Substitutions in a nanobody against a Treponema primitia protein

The target is the DNA polymerase, beta domain protein region, from Treponema primitia: MKINFDKDIQLIKETILNNIDAKSIYLFGSYAYGKPNEDSDIDIYTVLPDKYKNTTEIYAKIIRELSDKNIFFIDLLLVNENIFNSRKNDYILENTIYNKGKIIYES

The starting nanobody, numbered sequentially along its chain, is: EVQLVESGGGLVQAGGSLRLSCAASGSTFDAYAMRWYRQAPGKQRELVASIYLGILKYYVDSVKGRFTISRDNAENTLYLQMNSLKPEDTAVYYCWDLIPSRIYGRYWGQGTQVTVSS

Predicted structure:
């Protein structure tokens, strides 16, 4: 699964960046700091410029393009930078992502 | 705190149907992605179905055409309609949701047992 994982990560990164101006993209969850055999999902957190007001259409487009590449089961989050920054120092998901997540893209 | 509670499992003959429910409480239901997983005895937990944005639905091949994932936003509830059940569908079924604020990777409540007899 290791070869498929690296290819899947590159496809995910390329698909996001082709559709949206990401500030950073984090891998989190079992593939970043856990035991990936427990969870076949890929957990991705994308930090966006605050200019993005409604990401519903972009999210759907990314999910659809990934499904065309046989990536059907992804935990993808698109979160504005101001929200990410407001949460990253609290005892919540964004703190874990900020401190333990693996950066796979940074602008 | 957010809790996910699965229900609707049971014993059913092959060819039968069941509808599983997953109720979320305690915070805003995540609109991005929710999933059903299952785990048969002695096997690894596997994905069954995903729903994105409450409308984009994806399934593993073994359940395509038989299972339907859906979400009721007004009742904050995720469903799995399972038709044409087979003995190989026997497993404990878990719902999954990623809620950004507090509970990461912790939505494996007790699950609900589905047993399909031949």
């Amino acid at each position: 699964m290791k070869i498929n994982f690296d290819k899947d990560i590159q496809l995910i990164k390329e698909t996001i960046l082709n559709n949206i101006d990401a500030k950073s993209i984090y891998l989190f969850g079992s593939y970043a700091y856990g035991k990936p055999n427990e969870d076949s999902d890929i957990d991705i957190y994308t930090v966006l410029p605050d200019k993005y007001k409604n990401t519903t259409e972009i999210y759907a487009k990314i999910i659809r393009e990934l499904s065309d590449k046989n990536i059907f089961f992804i935990d993808l989050l698109l979160v504005n930078e101001n929200i990410f920054n407001s949460r990253k120092n609290d005892y919540i998901l964004e703190n874990t992502i900020y401190n333990k997540g693996k950066i796979i893209y940074e602008s | 705190e957010v809790q996910l509670v699965e229900s609707g499992g049971g014993l059913v003959q092959a060819g039968g149907s069941l509808r599983l429910s997953c109720a979320a409480s305690g915070s805003t239901f995540d609109a991005y992605a929710m999933r059903w997983y299952r785990q048969a005895p002695g096997k690894q937990r596997e994905l069954v179905a995903s729903i994105y944005l409450g409308i984009l639905k994806y399934y593993v091949d073994s359940v395509k055409g038989r299972f339907t994932i859906s979400r009721d936003n007004a009742e904050n509830t995720l469903y799995l309609q399972m038709n044409s059940l087979k003995p190989e569908d026997t497993a404990v079924y878990y719902c999954w949701d990623l809620i950004p604020s507090r509970i990461y990777g912790r939505y494996w409540g007790q699950g609900t047992q589905v047993t399909v007899s031949s």

All structures and binding effects described here are computed predictions, not measurements.

What do A33Q and Y52F do to the starting design?

They bring a large predicted gain, and this candidate becomes the parent. In CDR1, Ala33 has no stable contact, whereas Gln33 hydrogen-bonds to the target's Asp75 and Ile74 backbone. In CDR2, Phe52 keeps target Ile63 but leaves Tyr59 and Ile74, and loses tyrosine's hydrogen bonds to the Phe72 and Ile74 backbones. The pose also shifts, and neither substitution can be credited alone.

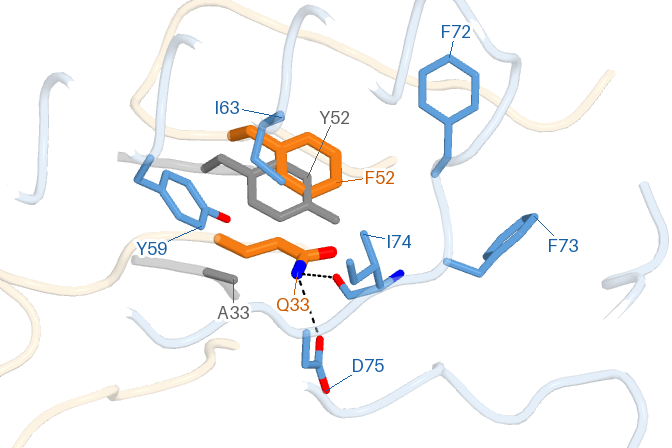
Y52F and A33Q near target Ile63, Ile74 and Asp75, with old side chains gray, new ones orange and target residues blue. Each close-up shows one of several predicted models, with close polar atoms joined by dashes; a bond that most other predictions lack is treated as absent in the text.

How does this parent respond to Y32H and Q33R?

Predicted affinity is far lower, and the candidate cannot be placed reliably. Histidine offers target Tyr59 a smaller ring than the binder's Tyr32 does, and arginine may be too long to reproduce Gln33's hydrogen bonds.

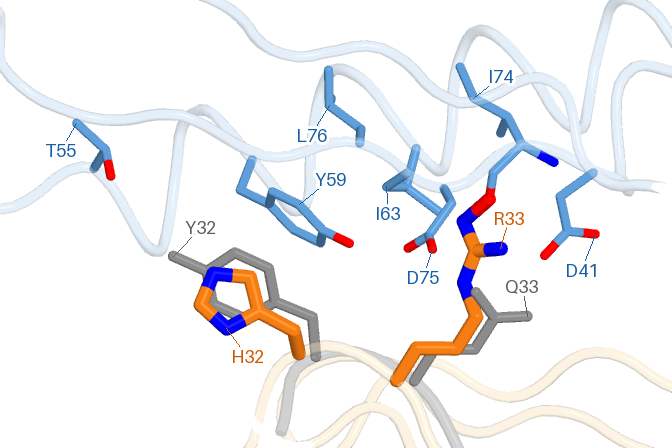
Q33R and Y32H with target Tyr59, Ile74 and Asp75.

What follows from F52M and S101E?

The predicted effect is strongly negative. Flexible methionine replaces the ring against target Ile63, while glutamate replaces a CDR3 serine that only grazes target Arg87. No dependable complex emerges to show whether those opposite charges pair.

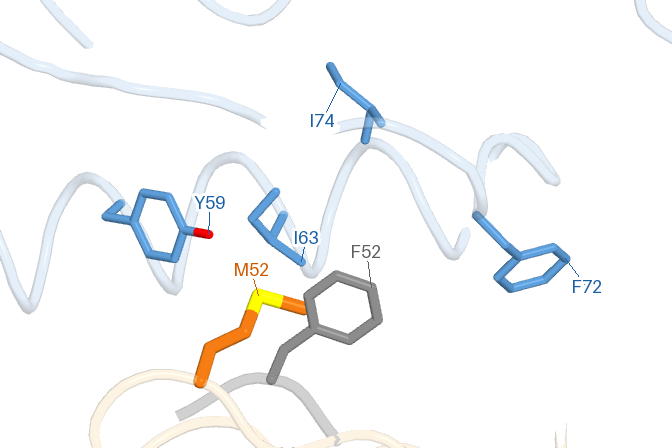
F52M beside target Tyr59, Ile63, Phe72 and Ile74.

How do Q33F and Y58S fare?

They are computed to be very unfavorable, leaving the binding mode uncertain. Phenylalanine cannot supply glutamine's side-chain hydrogen bonds, and serine removes the CDR2 ring that lies against target Phe72 and Phe73. Either could be responsible.

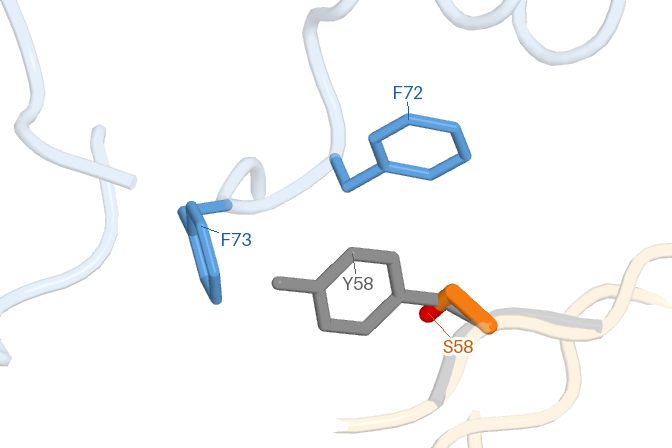
Y58S overlaid on the parent's pose, with target Phe72 and Phe73.

What happens with R35V and R102T?

A large predicted loss follows, with no trustworthy pose. The binder gives up two salt-bridging side chains: Arg35, paired with target Asp41, and Arg102, paired with Asp90. Arg102 also touches target Ile92 and sits near the like charge of Arg87, so its role is mixed.

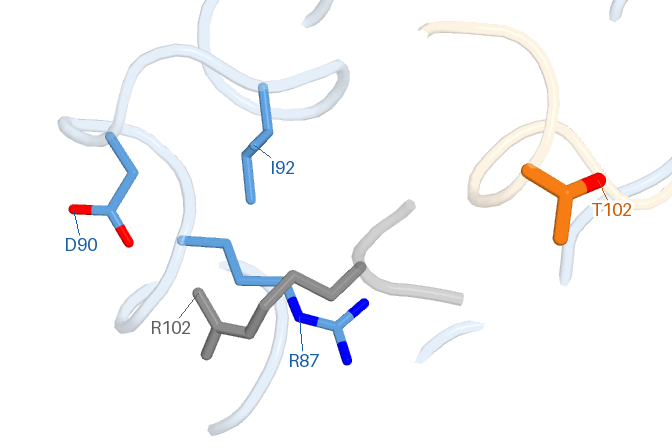
R102T overlaid on the parent's pose, with target Arg87, Asp90 and Ile92.

What is the effect of Y104W and R106F in CDR3?

The pair is predicted to be highly damaging, and its placement is unresolved. Tyr104 nestles against target Phe28, Leu77 and Leu93, where tryptophan may be too bulky. Phenylalanine cannot replace Arg106's salt bridges to target Asp43 and Asp75.

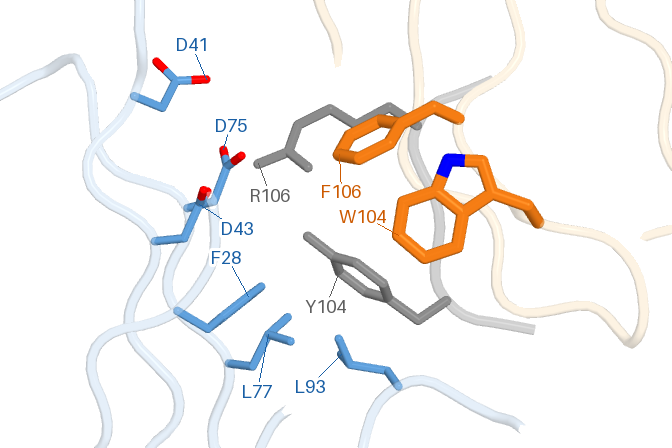
Y104W and R106F overlaid on the parent's pose, with target Phe28, Asp43, Asp75 and Leu93.

Where do R35K, L53S and S101K lead?

They lead to much lower predicted affinity and no settled pose. Lys35 keeps its charge but has less reach toward target Asp41. Serine strips away the CDR2 leucine covering target Thr56, Tyr59 and Ala60, and Lys101 may repel target Arg87.

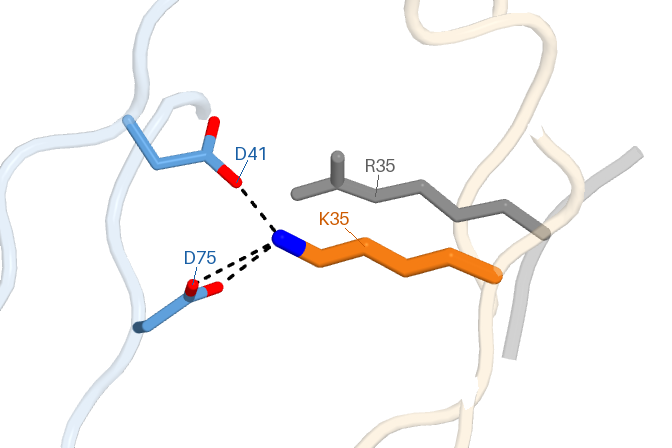
R35K with target Asp41 and Asp75.

What comes of Y32F and Y104Q?

The result is a large predicted loss, without a reliable structure. Phe32 retains a ring for target Tyr59, while Gln104 offers a polar amide to the hydrophobic Phe28, Leu77 and Leu93. The latter is chemically more drastic, though its effect is not isolated.

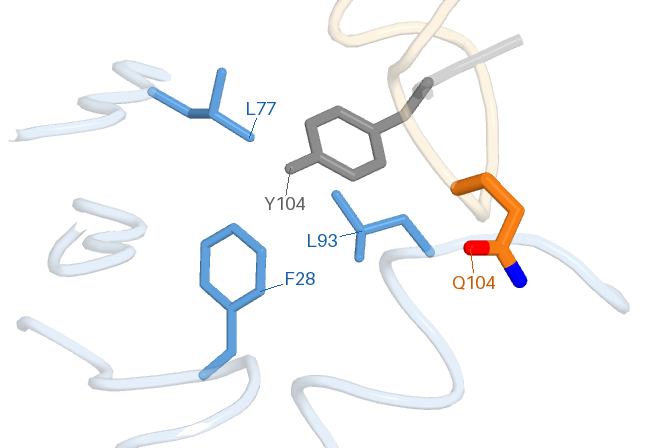
Y104Q overlaid on the parent's pose, with target Phe28, Leu77 and Leu93.

How does a candidate with F52Y, R102G and R106F compare?

It is computed to be far less favorable, and its contacts cannot be assigned. Tyrosine returns beside target Ile63, but CDR3 loses the arginines that pair with target Asp90, Asp43 and Asp75, a plausible source of the loss.

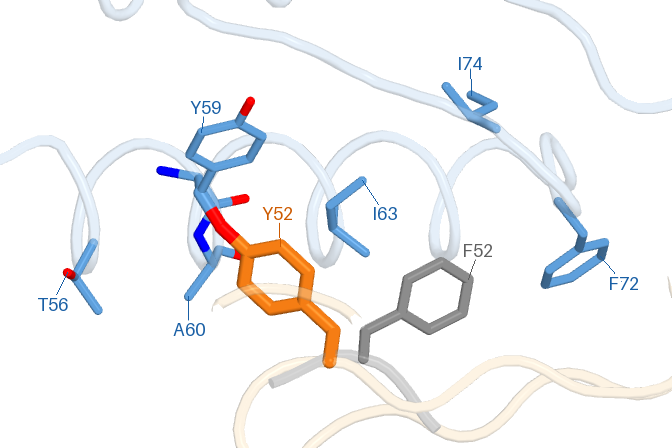
F52Y among target Tyr59, Ile63, Phe72 and Ile74.

What do L53D and L98I do?

Their predicted effect is sharply negative, with no clear docking. Aspartate brings charge to the target's uncharged Thr56, Tyr59 and Ala60, where shedding water would probably be costly. Isoleucine alters the branching of the CDR3 side chain against target Asp75.

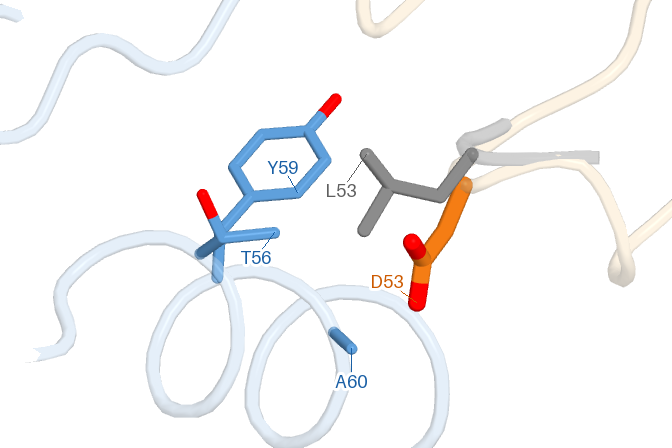
L53D overlaid on the parent's pose, with target Thr56, Tyr59 and Ala60.

What about Y32Q and P100D?

Predicted affinity is much lower. Yet Gln32 still meets target Tyr59, and Asp100 rests against target Leu77, which proline only brushes, so lost contacts do not explain it. An acid beside a hydrophobic side chain may be a poor match.

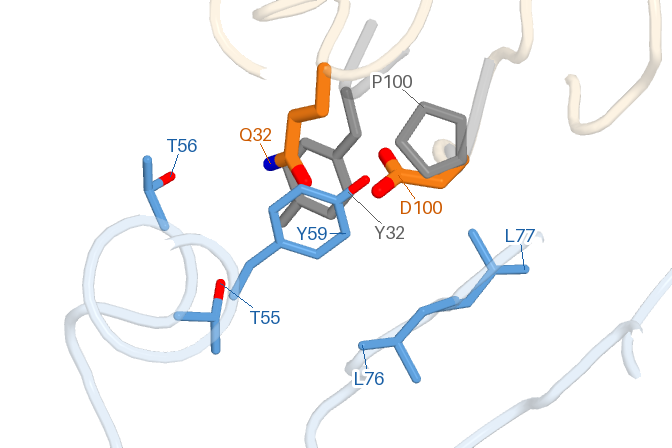
Y32Q and P100D with target Tyr59 and Leu77.

How do L53M, L98N and R106S affect the parent?

They are predicted to be severely damaging, and the complex is poorly defined. Serine cannot bridge target Asp43 and Asp75 as Arg106 does. The other substitutions replace the leucines against target Tyr59 and Asp75 with a more flexible and a more polar side chain, respectively.

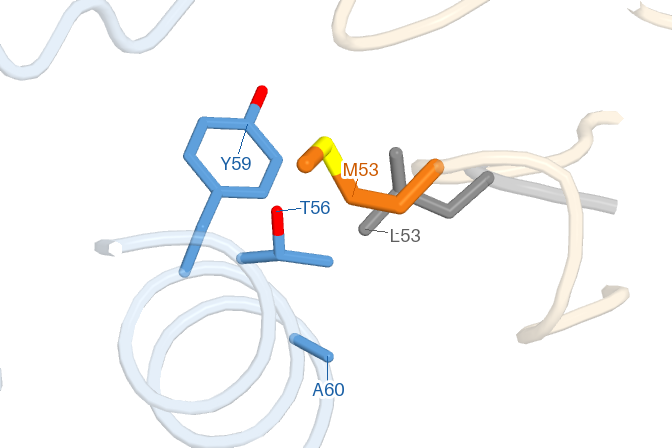
L53M beside target Thr56, Tyr59 and Ala60.

What results from L53F, I55W and Y104V?

There is a large predicted loss and no credible pose. The bigger CDR2 rings may crowd the target helix carrying Tyr59 and Arg64, while valine is probably too short to span target Phe28, Leu77 and Leu93.

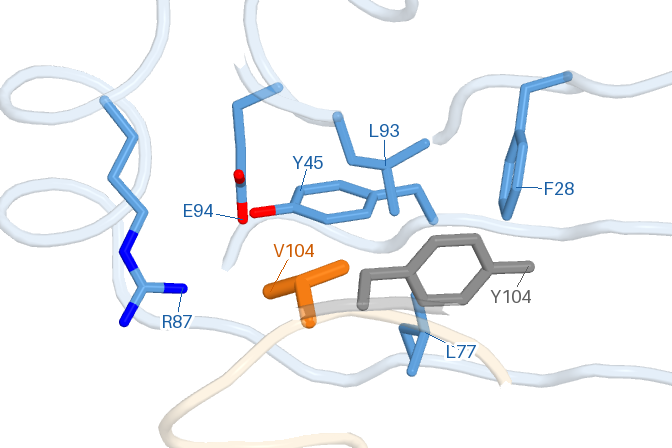
Y104V with target Phe28, Leu77 and Leu93.

What happens with I55G, L56V and R102D?

The predicted effect is strongly positive, making this the new parent. Gly55 gives up a faint contact with target Arg64, while Val56 keeps leucine's partners, Ile63 and Ser67, and adds Arg64 and Phe72. Asp102 forfeits the salt bridge to target Asp90 and only skims Arg87, but ends the close approach of two positive charges. Elsewhere, binder Tyr32 gains contact with Leu77 and a backbone hydrogen bond to Tyr59, while binder Leu53 leaves Ala60. Both a snugger CDR2 and reduced repulsion may contribute.

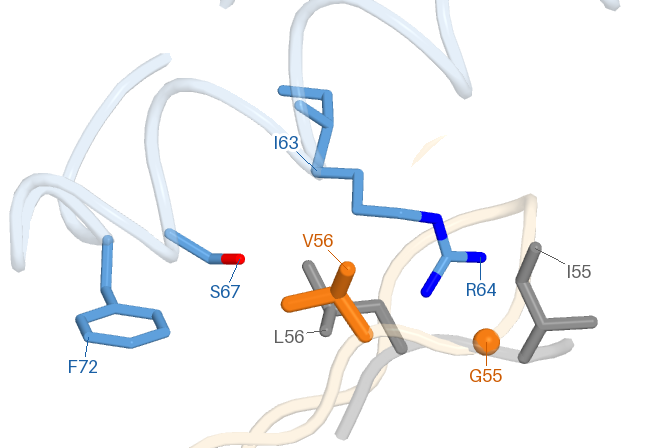
L56V and I55G with target Ile63, Arg64, Ser67 and Phe72.

How do D30I and L98M fare?

They give a predicted gain, and both pass into the parent. The longer, unbranched Met98 keeps target Asp75 and reaches Leu77, which binder Tyr32 now leaves. That reach may help. Position 30 has no persistent contact before or after, so contacts cannot explain any part it plays.

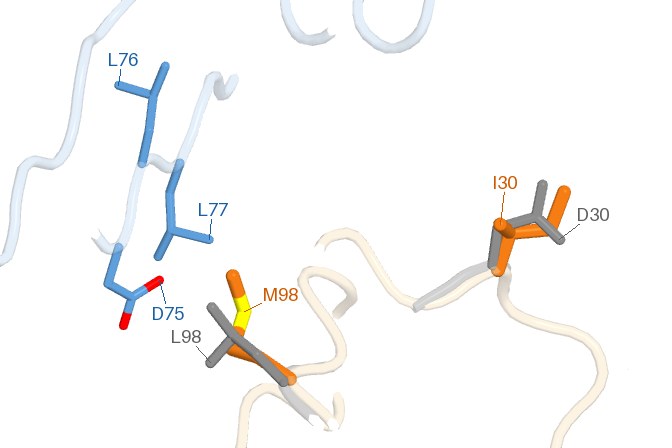
L98M and D30I with target Asp75, Leu76 and Leu77.

What is the effect of Y32T, F52L and Y104H?

The combination is computed to be very unfavorable, and its pose is uncertain. In this parent, Tyr32 meets target Tyr59, Phe52 meets Ile63 and Phe72, and Tyr104 adds a hydrogen bond with Asp75 to its hydrophobic contacts. Smaller replacements probably cover these surfaces less well.

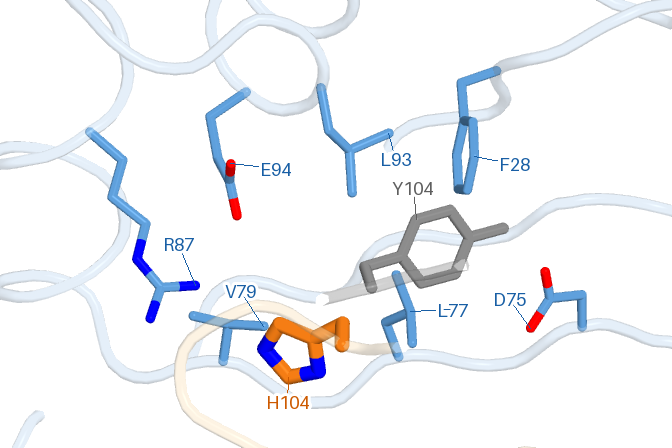
Y104H with target Phe28, Asp75, Leu77 and Leu93.

Where do F52I, L53I and D102G lead?

Predicted affinity falls steeply, with no dependable placement. Isoleucine branches close to the backbone and may fit poorly along target Thr56, Tyr59 and Ile63, despite being hydrophobic. Glycine removes the Asp102 side chain, which in this parent lies against target Tyr91.

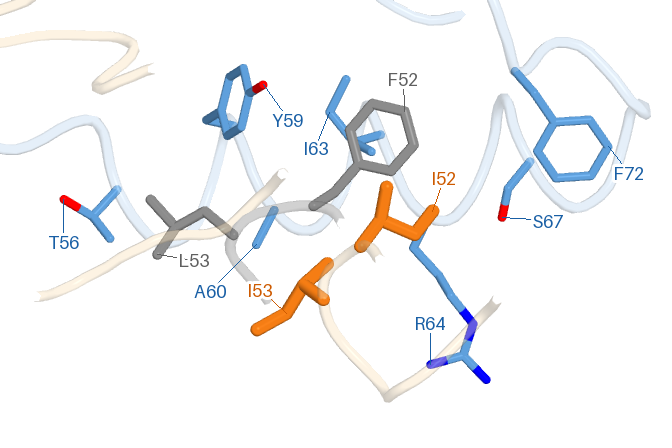
F52I and L53I with target Thr56, Tyr59, Ile63 and Phe72.

What comes of Y32W, Q33L and K57I?

They produce a large predicted loss. Trp32 still meets target Tyr59, and position 57 remains marginal to Phe72, but Leu33 loses the hydrogen bond to the target's Ile74 backbone. Binder Phe52, Met98 and Tyr104 part from Phe72, Asp75 and Phe28, respectively. New CDR3 contacts with target Arg87 and Val79 apparently do not compensate.

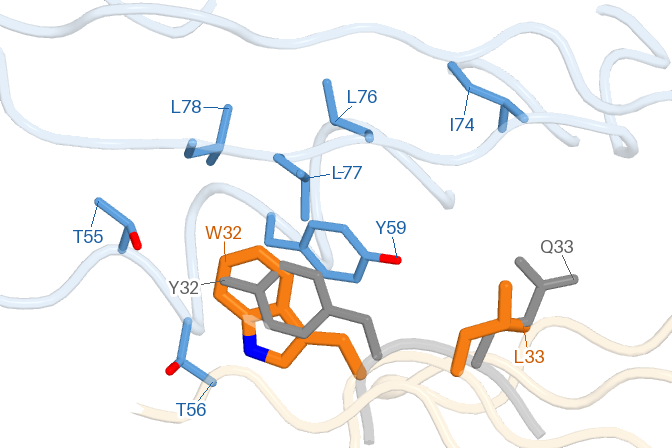
Y32W and Q33L with target Tyr59, Ile74 and Leu77.

How does the parent respond to M98S and P100Q?

Predicted affinity is lower. Ser98 loses target Leu77 and scarcely reaches Asp75, and Gln100 makes no lasting contact. Although binder Tyr32 regains Leu77, Tyr104 leaves target Phe28 and Asp75, and binder Asp102 approaches Asp75's like charge. This suggests that the replaced residues help position CDR3.

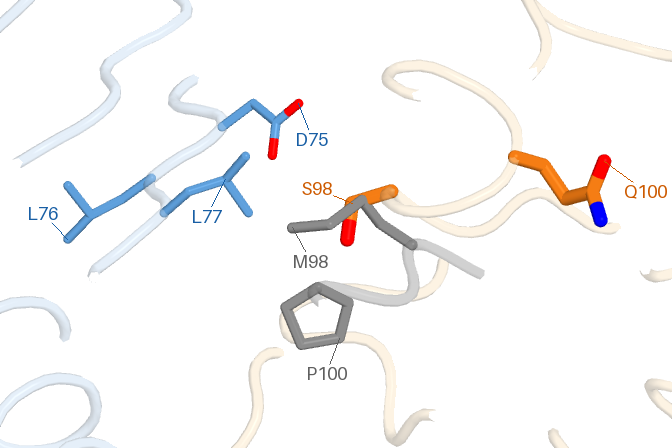
M98S and P100Q with target Asp75, Leu76 and Leu77.

The best design overall carries D30I, A33Q, Y52F, I55G, L56V, L98M and R102D, with a confidently modelled interface and far higher predicted affinity than the start: EVQLVESGGGLVQAGGSLRLSCAASGSTFIAYQMRWYRQAPGKQRELVASIFLGGVKYYVDSVKGRFTISRDNAENTLYLQMNSLKPEDTAVYYCWDMIPSDIYGRYWGQGTQVTVSS

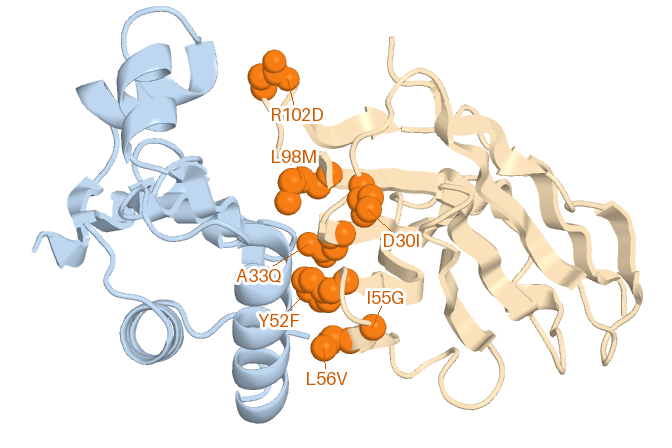
The final complex, with the target pale blue, the binder pale orange and side chains that differ from the start as orange spheres.

The predictions favor a binder that covers two largely hydrophobic areas of this target. Binder Tyr32, Phe52, Leu53 and Val56 line the helix from Thr56 to Ser67, with Tyr58 over the adjacent Phe72 and Phe73 and framework Leu47 against Phe73. In CDR3, a long, flexible Met98 and an aromatic Tyr104 share target Leu77, and the tyrosine extends to Phe28 and Leu93.

They also favor specific polar partners: a hydrogen-bonding Gln33 for the target's Ile74 backbone, Arg35 for Asp41, and Arg106 for Asp43 and Asp75. They argue against replacing those arginines, shrinking the aromatic residues, putting acids at binder positions 53 or 100, and placing positive charge near target Arg87. Because every candidate combines substitutions, each of these preferences remains an inference.